Substitutions in a minibinder against Sen15

The target was a Sen15 domain-containing protein from Dacini fruit flies, named for a subunit of the tRNA-splicing endonuclease. Its binding site combined an exposed beta-strand edge with a neighbouring hydrophobic patch and a polar loop.

Target sequence, possibly one domain of the protein: MNFVGTLRDFQVLGSKDQVKCALGARVFLDLQCDRRITNLEKCYNSDLNLVYLQGQRDDAFVAFIPVLSSQPLNLLDIENIQKCLTKCTCFTLAVCDTSSNILYYQMSSGVIKKPSCCAK

Starting minibinder, 82 residues: HLSEEERIKRFKEFLKEHILKLFPPTERNKIEEIKASKEEKIYYKTLKLKYINKNGNIVELTLTLEVTEEKFEKLEKEYEKQ

Co-folded model of the target and the binder:
């Protein structure tokens, strides 16, 4: 699958954000070379307006979220993505720059509970 | 010929600016820890940060970068041109 065909697939899925479709296509083509990932799928979530990819690594569903290296992350958006994509147990940021380089950051998060209200 | 410890230190410093650019200046103070290590020709870099979500809970987010030795050498050369 070439870049133009891959970009069109994201457009057909429903994304109108051409930058995000292009990023998704770059990440998809890069991940096809990774033998550890199987069943790689192109995805779009309309509630989040999110282009992403879903694959399997060691039988776990992994979401890959394309982002630009020049655009700061929104931590609340990341939290919403993790809450909405309930099929995926692992989340990876695919940070794209203006070159062909893509850096993959695996995310893990945990809630540190508020201190007990019973303390004096 | 650099030692393994010196290569790990270079990896940590090389990507420090890249990681900082992922966050607006107002959120960079939420970064509490940056670690780097190497195992079996793969570099690992871990970033930990804390933030307060909309429910008022403290969330710890961990980002882990995994880069092969070959990819790190390629990245070093590309970033040195700039």
């Amino acid at each position: 699958m070439n870049f133009v065909g891959t970009l069109r697939d994201f457009q057909v899925l429903g994304s109108k954000d051409q930058v995000k479709c292009a990023l998704g296509a770059r990440v998809f083509l890069d991940l096809q070379c990774d033998r550890r990932i199987t069943n790689l799928e192109k995805c779009y979530n309309s509630d989040l307006n999110l282009v992403y990819l879903q694959g399997q690594r060691d039988d776990a569903f992994v979401a890959f979220i394309p982002v630009l290296s020049s655009q700061p992350l929104n931590l609340l958006d990341i939290e919403n993505i993790q809450k909405c994509l309930t099929k995926c147990t692992c989340f990876t940021l695919a940070v794209c720059d203006t070159s062909s380089n893509i850096l993959y950051y695996q995310m893990s998060s945990g809630v540190i509970k508020k201190p007990s209200c019973c303390a004096k | 010929h650099l030692s393994e410890e010196e290569r790990i230190k270079r990896f940590k410093e090389f990507l420090k600016e890249h990681i900082l650019k992922l966050f607006p200046p107002t959120e960079r103070n939420k970064i509490e820890e940056i670690k780097a290590s190497k195992e079996e020709k793969i570099y690992y870099k871990t970033l930990k940060l804390k933030y307060i979500n909309k429910n008022g809970n403290i969330v710890e987010l961990t980002l882990t970068l995994e880069v092969t030795e070959e990819k790190f050498e390629k990245l070093e050369k590309e970033y040195e041109k700039q």

At the start, the binder's third strand paired with the target through backbone hydrogen bonds to Q106, S108, G110 and I112. Its second helix lay against target L73, V95, L103 and Y105, while its fourth helix met the loop carrying target D97 and N101. Both chains had a leucine numbered 75, and the two should be kept distinct.

At each step, a script made substitutions in the working design, meaning the best design up to that point. All structures and binding outcomes described here were computer predictions, and none was measured.

Step 1 made L75->F in the binder's fourth helix, where the leucine rested against target N101. When this was introduced into the working design, predicted binding held steady, and leucine stayed. The phenylalanine touched target L103 as well as N101, suggesting that there was room for a larger hydrophobic group but little to gain from it.

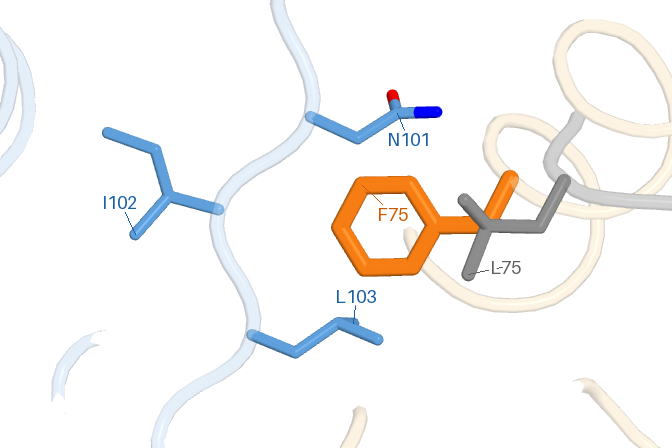
Binder L75->F, with the old side chain in gray, the new one in orange, and target N101, I102 and L103 in blue. Dashes in these pictures mark polar contacts in a single prediction; the text counts only contacts that most of the models share.

Step 2 made T64->P in the third strand, at a residue whose backbone hydrogen-bonded to target Q106. The variant showed poorer predicted binding and was dropped. Proline kept that bond and added packing against Q106, although binder L65 lost contact with target L103. Proline restricts the backbone and lacks an amide hydrogen, so it probably suited the paired strand badly.

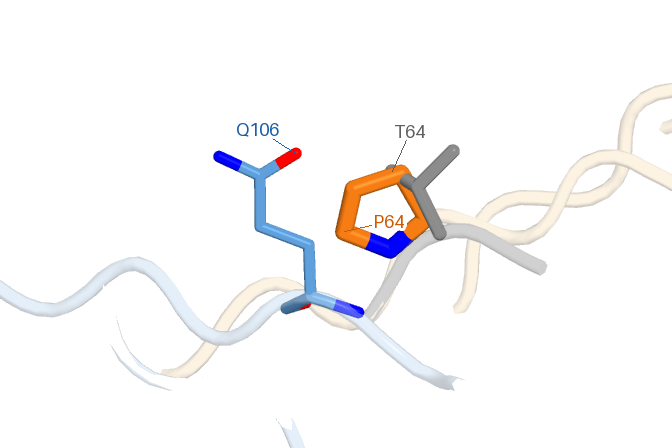
Binder T64->P beside target Q106.

Step 3 combined L65->M and E66->W in the same strand. The leucine had lain against target L103 and Y105, and the glutamate had formed a salt bridge with target R36. Bearing both substitutions, the binder was predicted to bind less strongly, and neither was kept. Methionine retained only the Y105 contact, while tryptophan leaned on R36 with no charge to offer it. Either loss could have mattered.

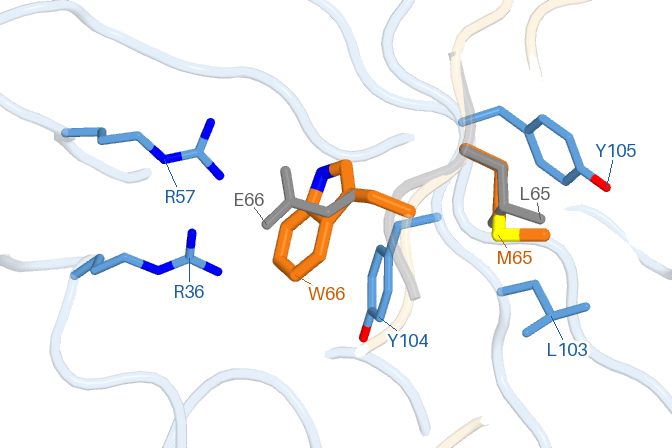
Binder L65->M and E66->W with target R36, R57, L103, Y104 and Y105.

Step 4 made L65->W alone, again replacing the leucine that met target L103 and Y105. The variant's modelled grip was far looser than before, so leucine remained. Tryptophan kept both neighbours and also reached target Y104, hydrogen-bonding to its backbone, while binder L49 parted from target L75. The extra contacts did not explain the result, but the bulky ring may have disturbed how the two proteins fitted together.

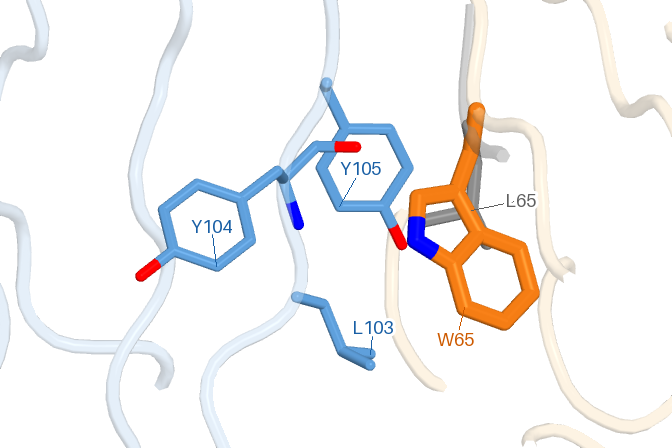
Binder L65->W with target L103, Y104 and Y105.

Step 5 made L75->S, shortening the binder side chain that touched target N101. With serine in the working design, computed binding declined, and the substitution was discarded. Serine hydrogen-bonded to N101, and binder E78 switched from that residue to target S99. The new bond probably could not make up for losing leucine's nonpolar surface and its preference for a helix.

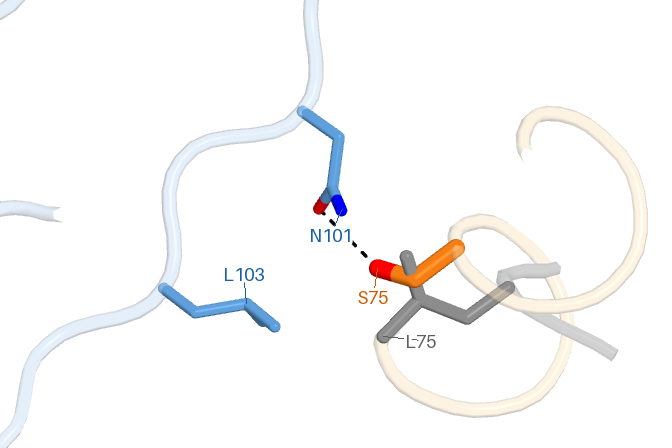
Binder L75->S near target N101 and L103.

Step 6 paired L61->N with T64->A in the third strand. The leucine had only brushed target L75, M107, S108 and S109, and the threonine had shared a backbone bond with target Q106. This variant showed poorer binding in the prediction and was set aside. Asparagine settled against M107, and alanine preserved the backbone bond. A polar amide among hydrophobic neighbours could have been costly, as could alanine's weaker preference for strands, but the two effects were not separated.

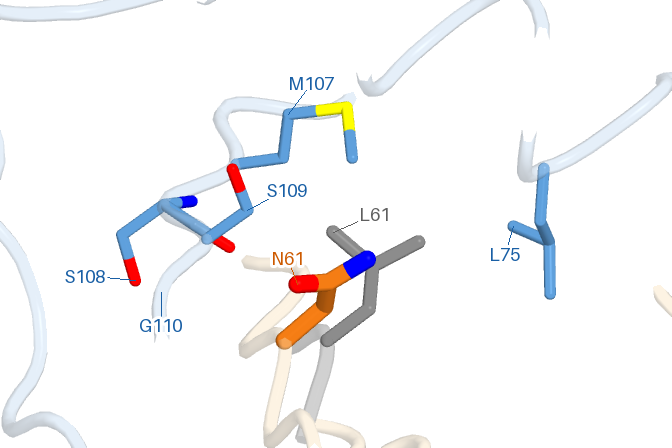
Binder L61->N with target L75, M107, S108, S109 and G110.

Step 7 made L61->M, at the same leucine lying lightly against target L75 and M107 through S109. Carrying methionine, the binder was expected to bind with about the same strength, and the working design did not change. The new side chain made firmer contact with target L75 and S109. Being flexible and hydrophobic, it seemed an adequate stand-in for leucine.

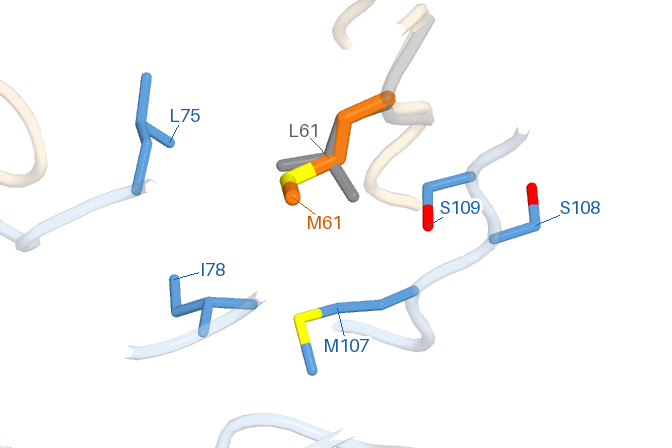
Binder L61->M with target L75, I78, M107, S108 and S109.

Step 8 made N57->E early in the third strand, where asparagine sat against target V111. The predicted grip was no tighter or looser than before, and asparagine was retained. Glutamate made the same contact and formed no salt bridge, which suggested that the position tolerated a charge without putting it to use.

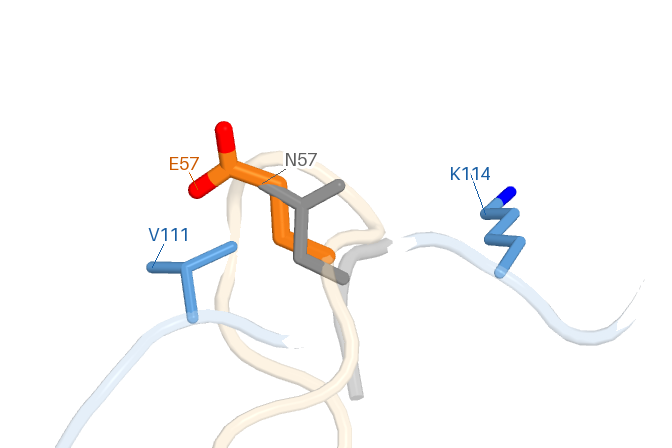
Binder N57->E near target V111 and K114.

Step 9 made K48->I in the second strand, at a lysine with no consistent target contact. Once it was introduced, predicted binding improved, and the variant became the working design. Isoleucine did not engage the target either, but binder H18 and L22 both came against target S69. Beta-branched side chains, which fork close to the backbone, favor strands, so isoleucine may have helped indirectly by steadying the binder's sheet.

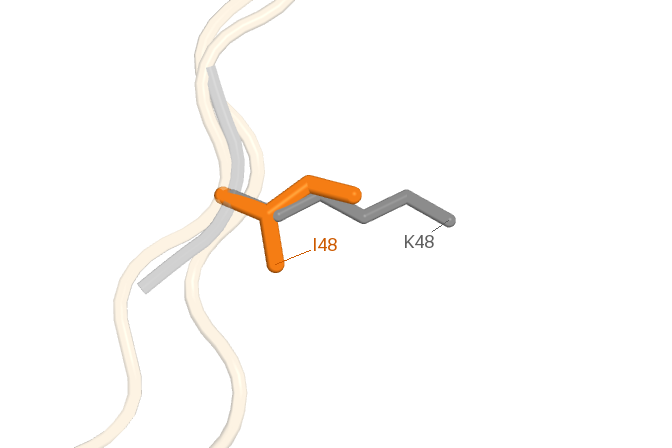
Binder K48->I, with no target residue close enough to be drawn.

Step 10 made L15->V in a binder loop, where leucine touched target L103. The variant showed poorer computed binding and was not kept. Valine only grazed target Y105. Binder F14 and H18 picked up contacts with L103, while binder Y79 lost its hydrogen bond to target D97. The shorter side chain probably left a space that its neighbours filled imperfectly.

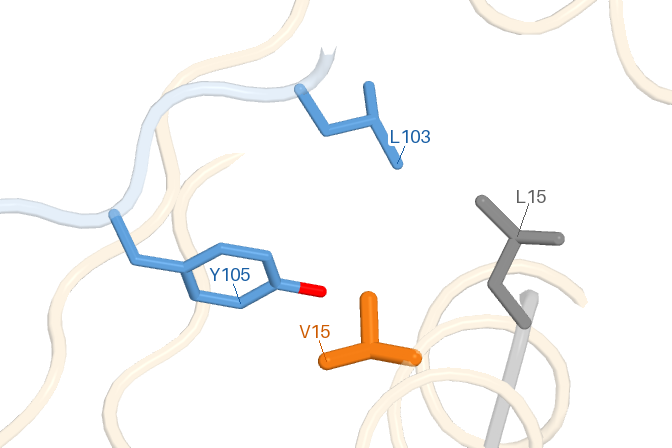
Binder L15->V with target L103 and Y105.

Step 11 combined T62->I in the third strand with E78->K in the fourth helix. The threonine had paired through its backbone with target S108, and the glutamate had hydrogen-bonded to target N101. With these substitutions, the binder was modelled as binding less strongly, and both were dropped. Isoleucine kept the backbone bond, while lysine traded N101 for a salt bridge to target D97 and a hydrogen bond to target S99. These contacts offered no clear explanation, and neither substitution could be blamed alone.

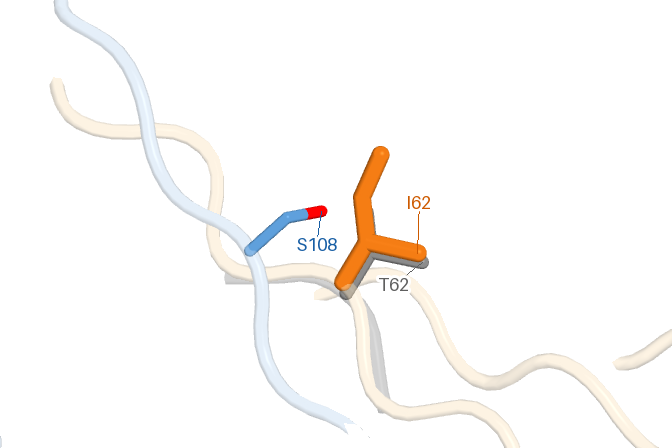
Binder T62->I beside target S108.

Step 12 made P24->T in the loop after the second helix, where proline lay against target P72. The variant's predicted grip was tighter than before, and T24 joined I48 in the working design. Threonine hardly met P72, but binder E27 gained a hydrogen bond to the backbone of target L75, and binder K54 reached target L76. Removing the rigid proline may have let the loop and its surroundings settle more comfortably.

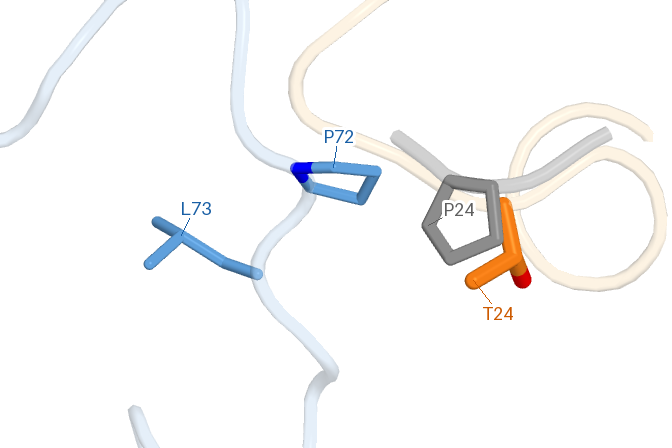
Binder P24->T near target P72 and L73.

Step 13 made L61->S, at a leucine then in glancing contact with target L75, I78 and M107 through S109. When serine entered the working design, predicted binding declined, so leucine was restored. Serine formed a hydrogen bond to S109, while binder K54 lost touch with target L76. Together with the methionine and asparagine variants, this suggested that position 61 needed hydrophobic bulk, however light its target contacts looked.

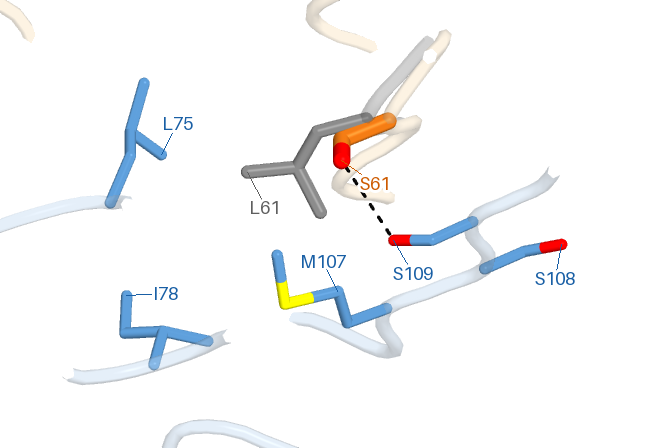
Binder L61->S with target L75, I78, M107, S108 and S109.

Step 14 made K50->M in the second strand, where lysine rested on target I112. The variant showed essentially unchanged binding in the model and was not adopted. Methionine also rested on I112, so that contact probably relied on the hydrocarbon part of lysine more than on its charge. Nearby, binder Y51 replaced binder N53 as the hydrogen-bond partner of target E79.

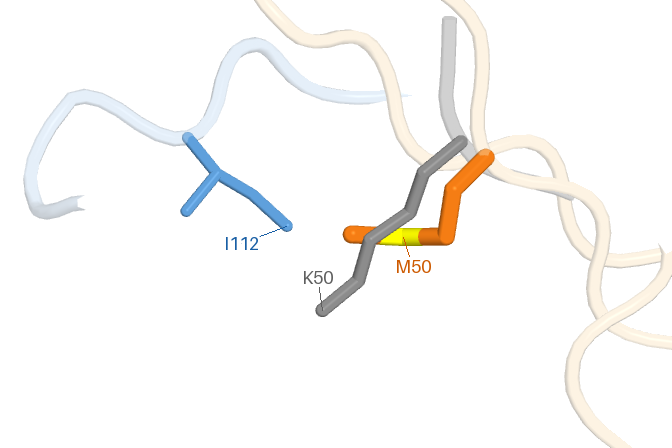
Binder K50->M beside target I112.

Step 15 made L75->N at the binder leucine next to target N101. Bearing asparagine, the binder was predicted to bind far less strongly, and the substitution was rejected. Asparagine touched target N101 and L103, as phenylalanine had, but the hydrogen bonds from binder Y79 to target D97 and from binder E27 to target L75 disappeared. A polar residue with a low preference for helices may have unsettled the fourth helix.

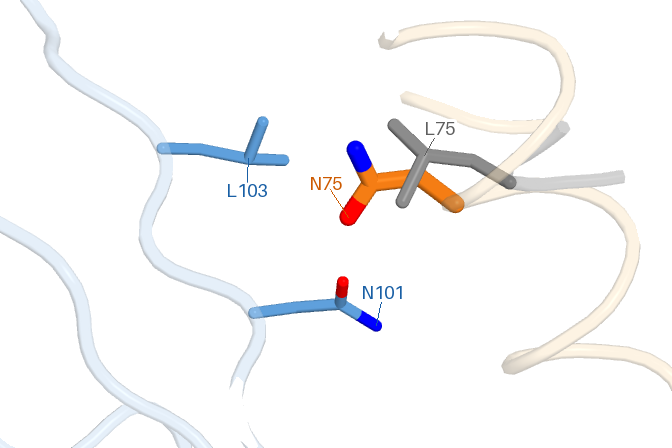
Binder L75->N near target N101 and L103.

Step 16 made T24->M, replacing the loop threonine that skimmed target P72. The computed grip was about as tight as before, and threonine stayed. Methionine had no lasting target contact, although binder F23 gained packing against target L73, L93 and Y105 as some other contacts lapsed. That two such different residues fared alike suggested that the earlier gain came mainly from removing proline.

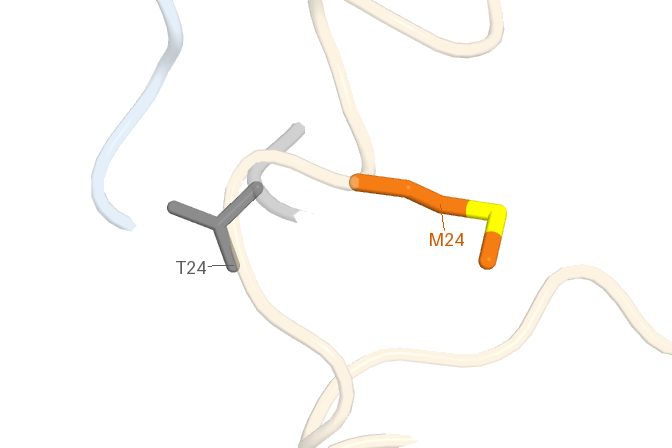
Binder T24->M, with the old binder laid onto the new pose and no target residue close enough to be drawn.

Step 17 combined H18->Q in the second helix with K30->L in the third. By then the histidine only brushed target S69, and the lysine made no regular target contact. When the pair was introduced, predicted binding improved, and both were carried into the working design. Glutamine sat against S69 and hydrogen-bonded to target D97, while leucine stayed clear of the target. The new bond was a plausible cause, but leucine might also have stabilized its helix, so the credit belonged to the pair.

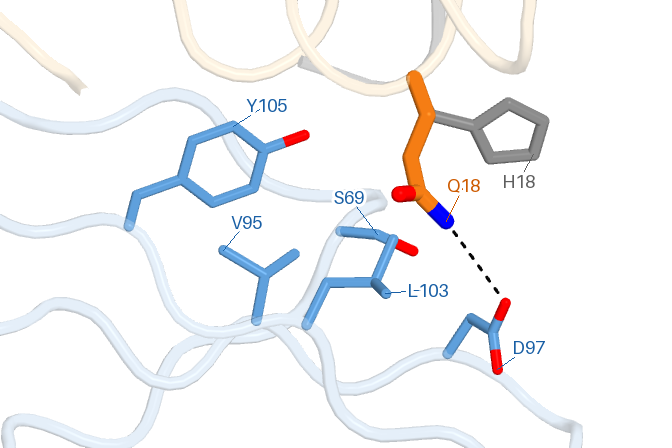
Binder H18->Q with target S69, V95, D97, L103 and Y105.

Step 18 made L75->I, exchanging the binder leucine against target N101 for its isomer. The variant showed much poorer predicted binding and was discarded. Isoleucine still touched N101, but binder Y79 lost its bond to target D97, and binder L63 parted from target L93. Hydrophobicity alone was apparently insufficient here, and branching close to the backbone probably fitted this helical position badly.

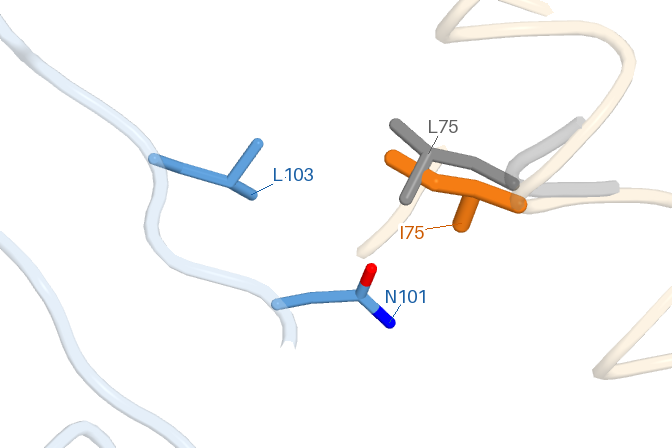
Binder L75->I near target N101 and L103.

Step 19 made V59->E in the third strand, where valine lightly touched target S109, G110 and V111. With glutamate there, the binder was expected to bind far less strongly, and valine was kept. Glutamate found no stable partner on the target, and binder K50, N53 and N57 lost their respective interactions with target I112, E79 and V111. Replacing a strand-favoring hydrophobic residue with a charge probably disturbed this end of the sheet.

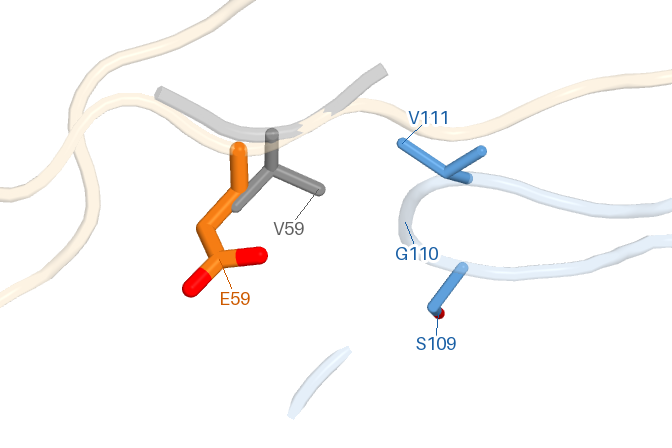
Binder V59->E with target S109, G110 and V111.

The best design overall was the one from step 17, carrying K48->I, P24->T, H18->Q and K30->L. Its predicted binding was far better than that of the starting design, and its interface was modelled with confidence.

Final sequence: HLSEEERIKRFKEFLKEQILKLFTPTERNLIEEIKASKEEKIYYKTLILKYINKNGNIVELTLTLEVTEEKFEKLEKEYEKQ

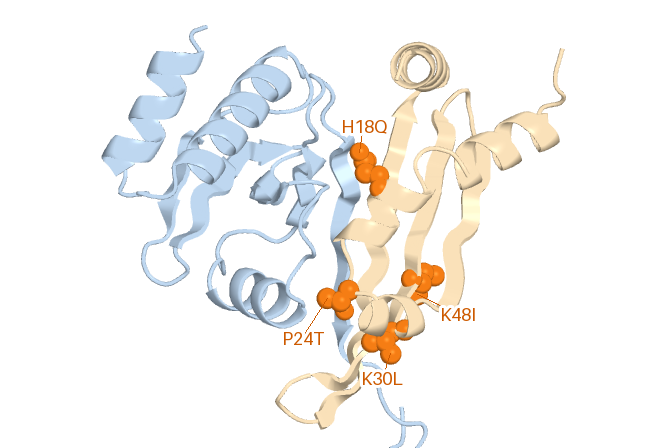
The whole final complex, with the target in pale blue, the binder in pale orange, and side chains that differ from the start as orange spheres.

Taken together, the predictions favored a binder that paired a strand with the target, using the backbones of binder I58, E60, T62 and T64 against target I112, G110, S108 and Q106. Beside that pairing, hydrophobic binder residues I19, L22, L63 and L65 covered the patch around target L73, L103, Y105 and M107, and binder Y51 rested on target L75. Polar side chains completed the interface, with binder Q18 and Y79 bonding to target D97, binder E78 to target N101, and binder N53 to target E79.

On the binder, the predictions favored leucine at 15 and 65, leucine or methionine at 61, valine over glutamate at 59, and leucine or phenylalanine at 75. They also favored isoleucine at 48, threonine or methionine at 24, and Q18 together with L30, while positions 50 and 57 tolerated the alternatives tried. They argued against proline at 24 or 64, tryptophan at 65, isoleucine at 75, and polar or charged replacements at 59, 61 and 75. Added contacts alone were a poor guide to predicted binding, which seemed to depend as much on whether a side chain suited its own strand, helix or loop.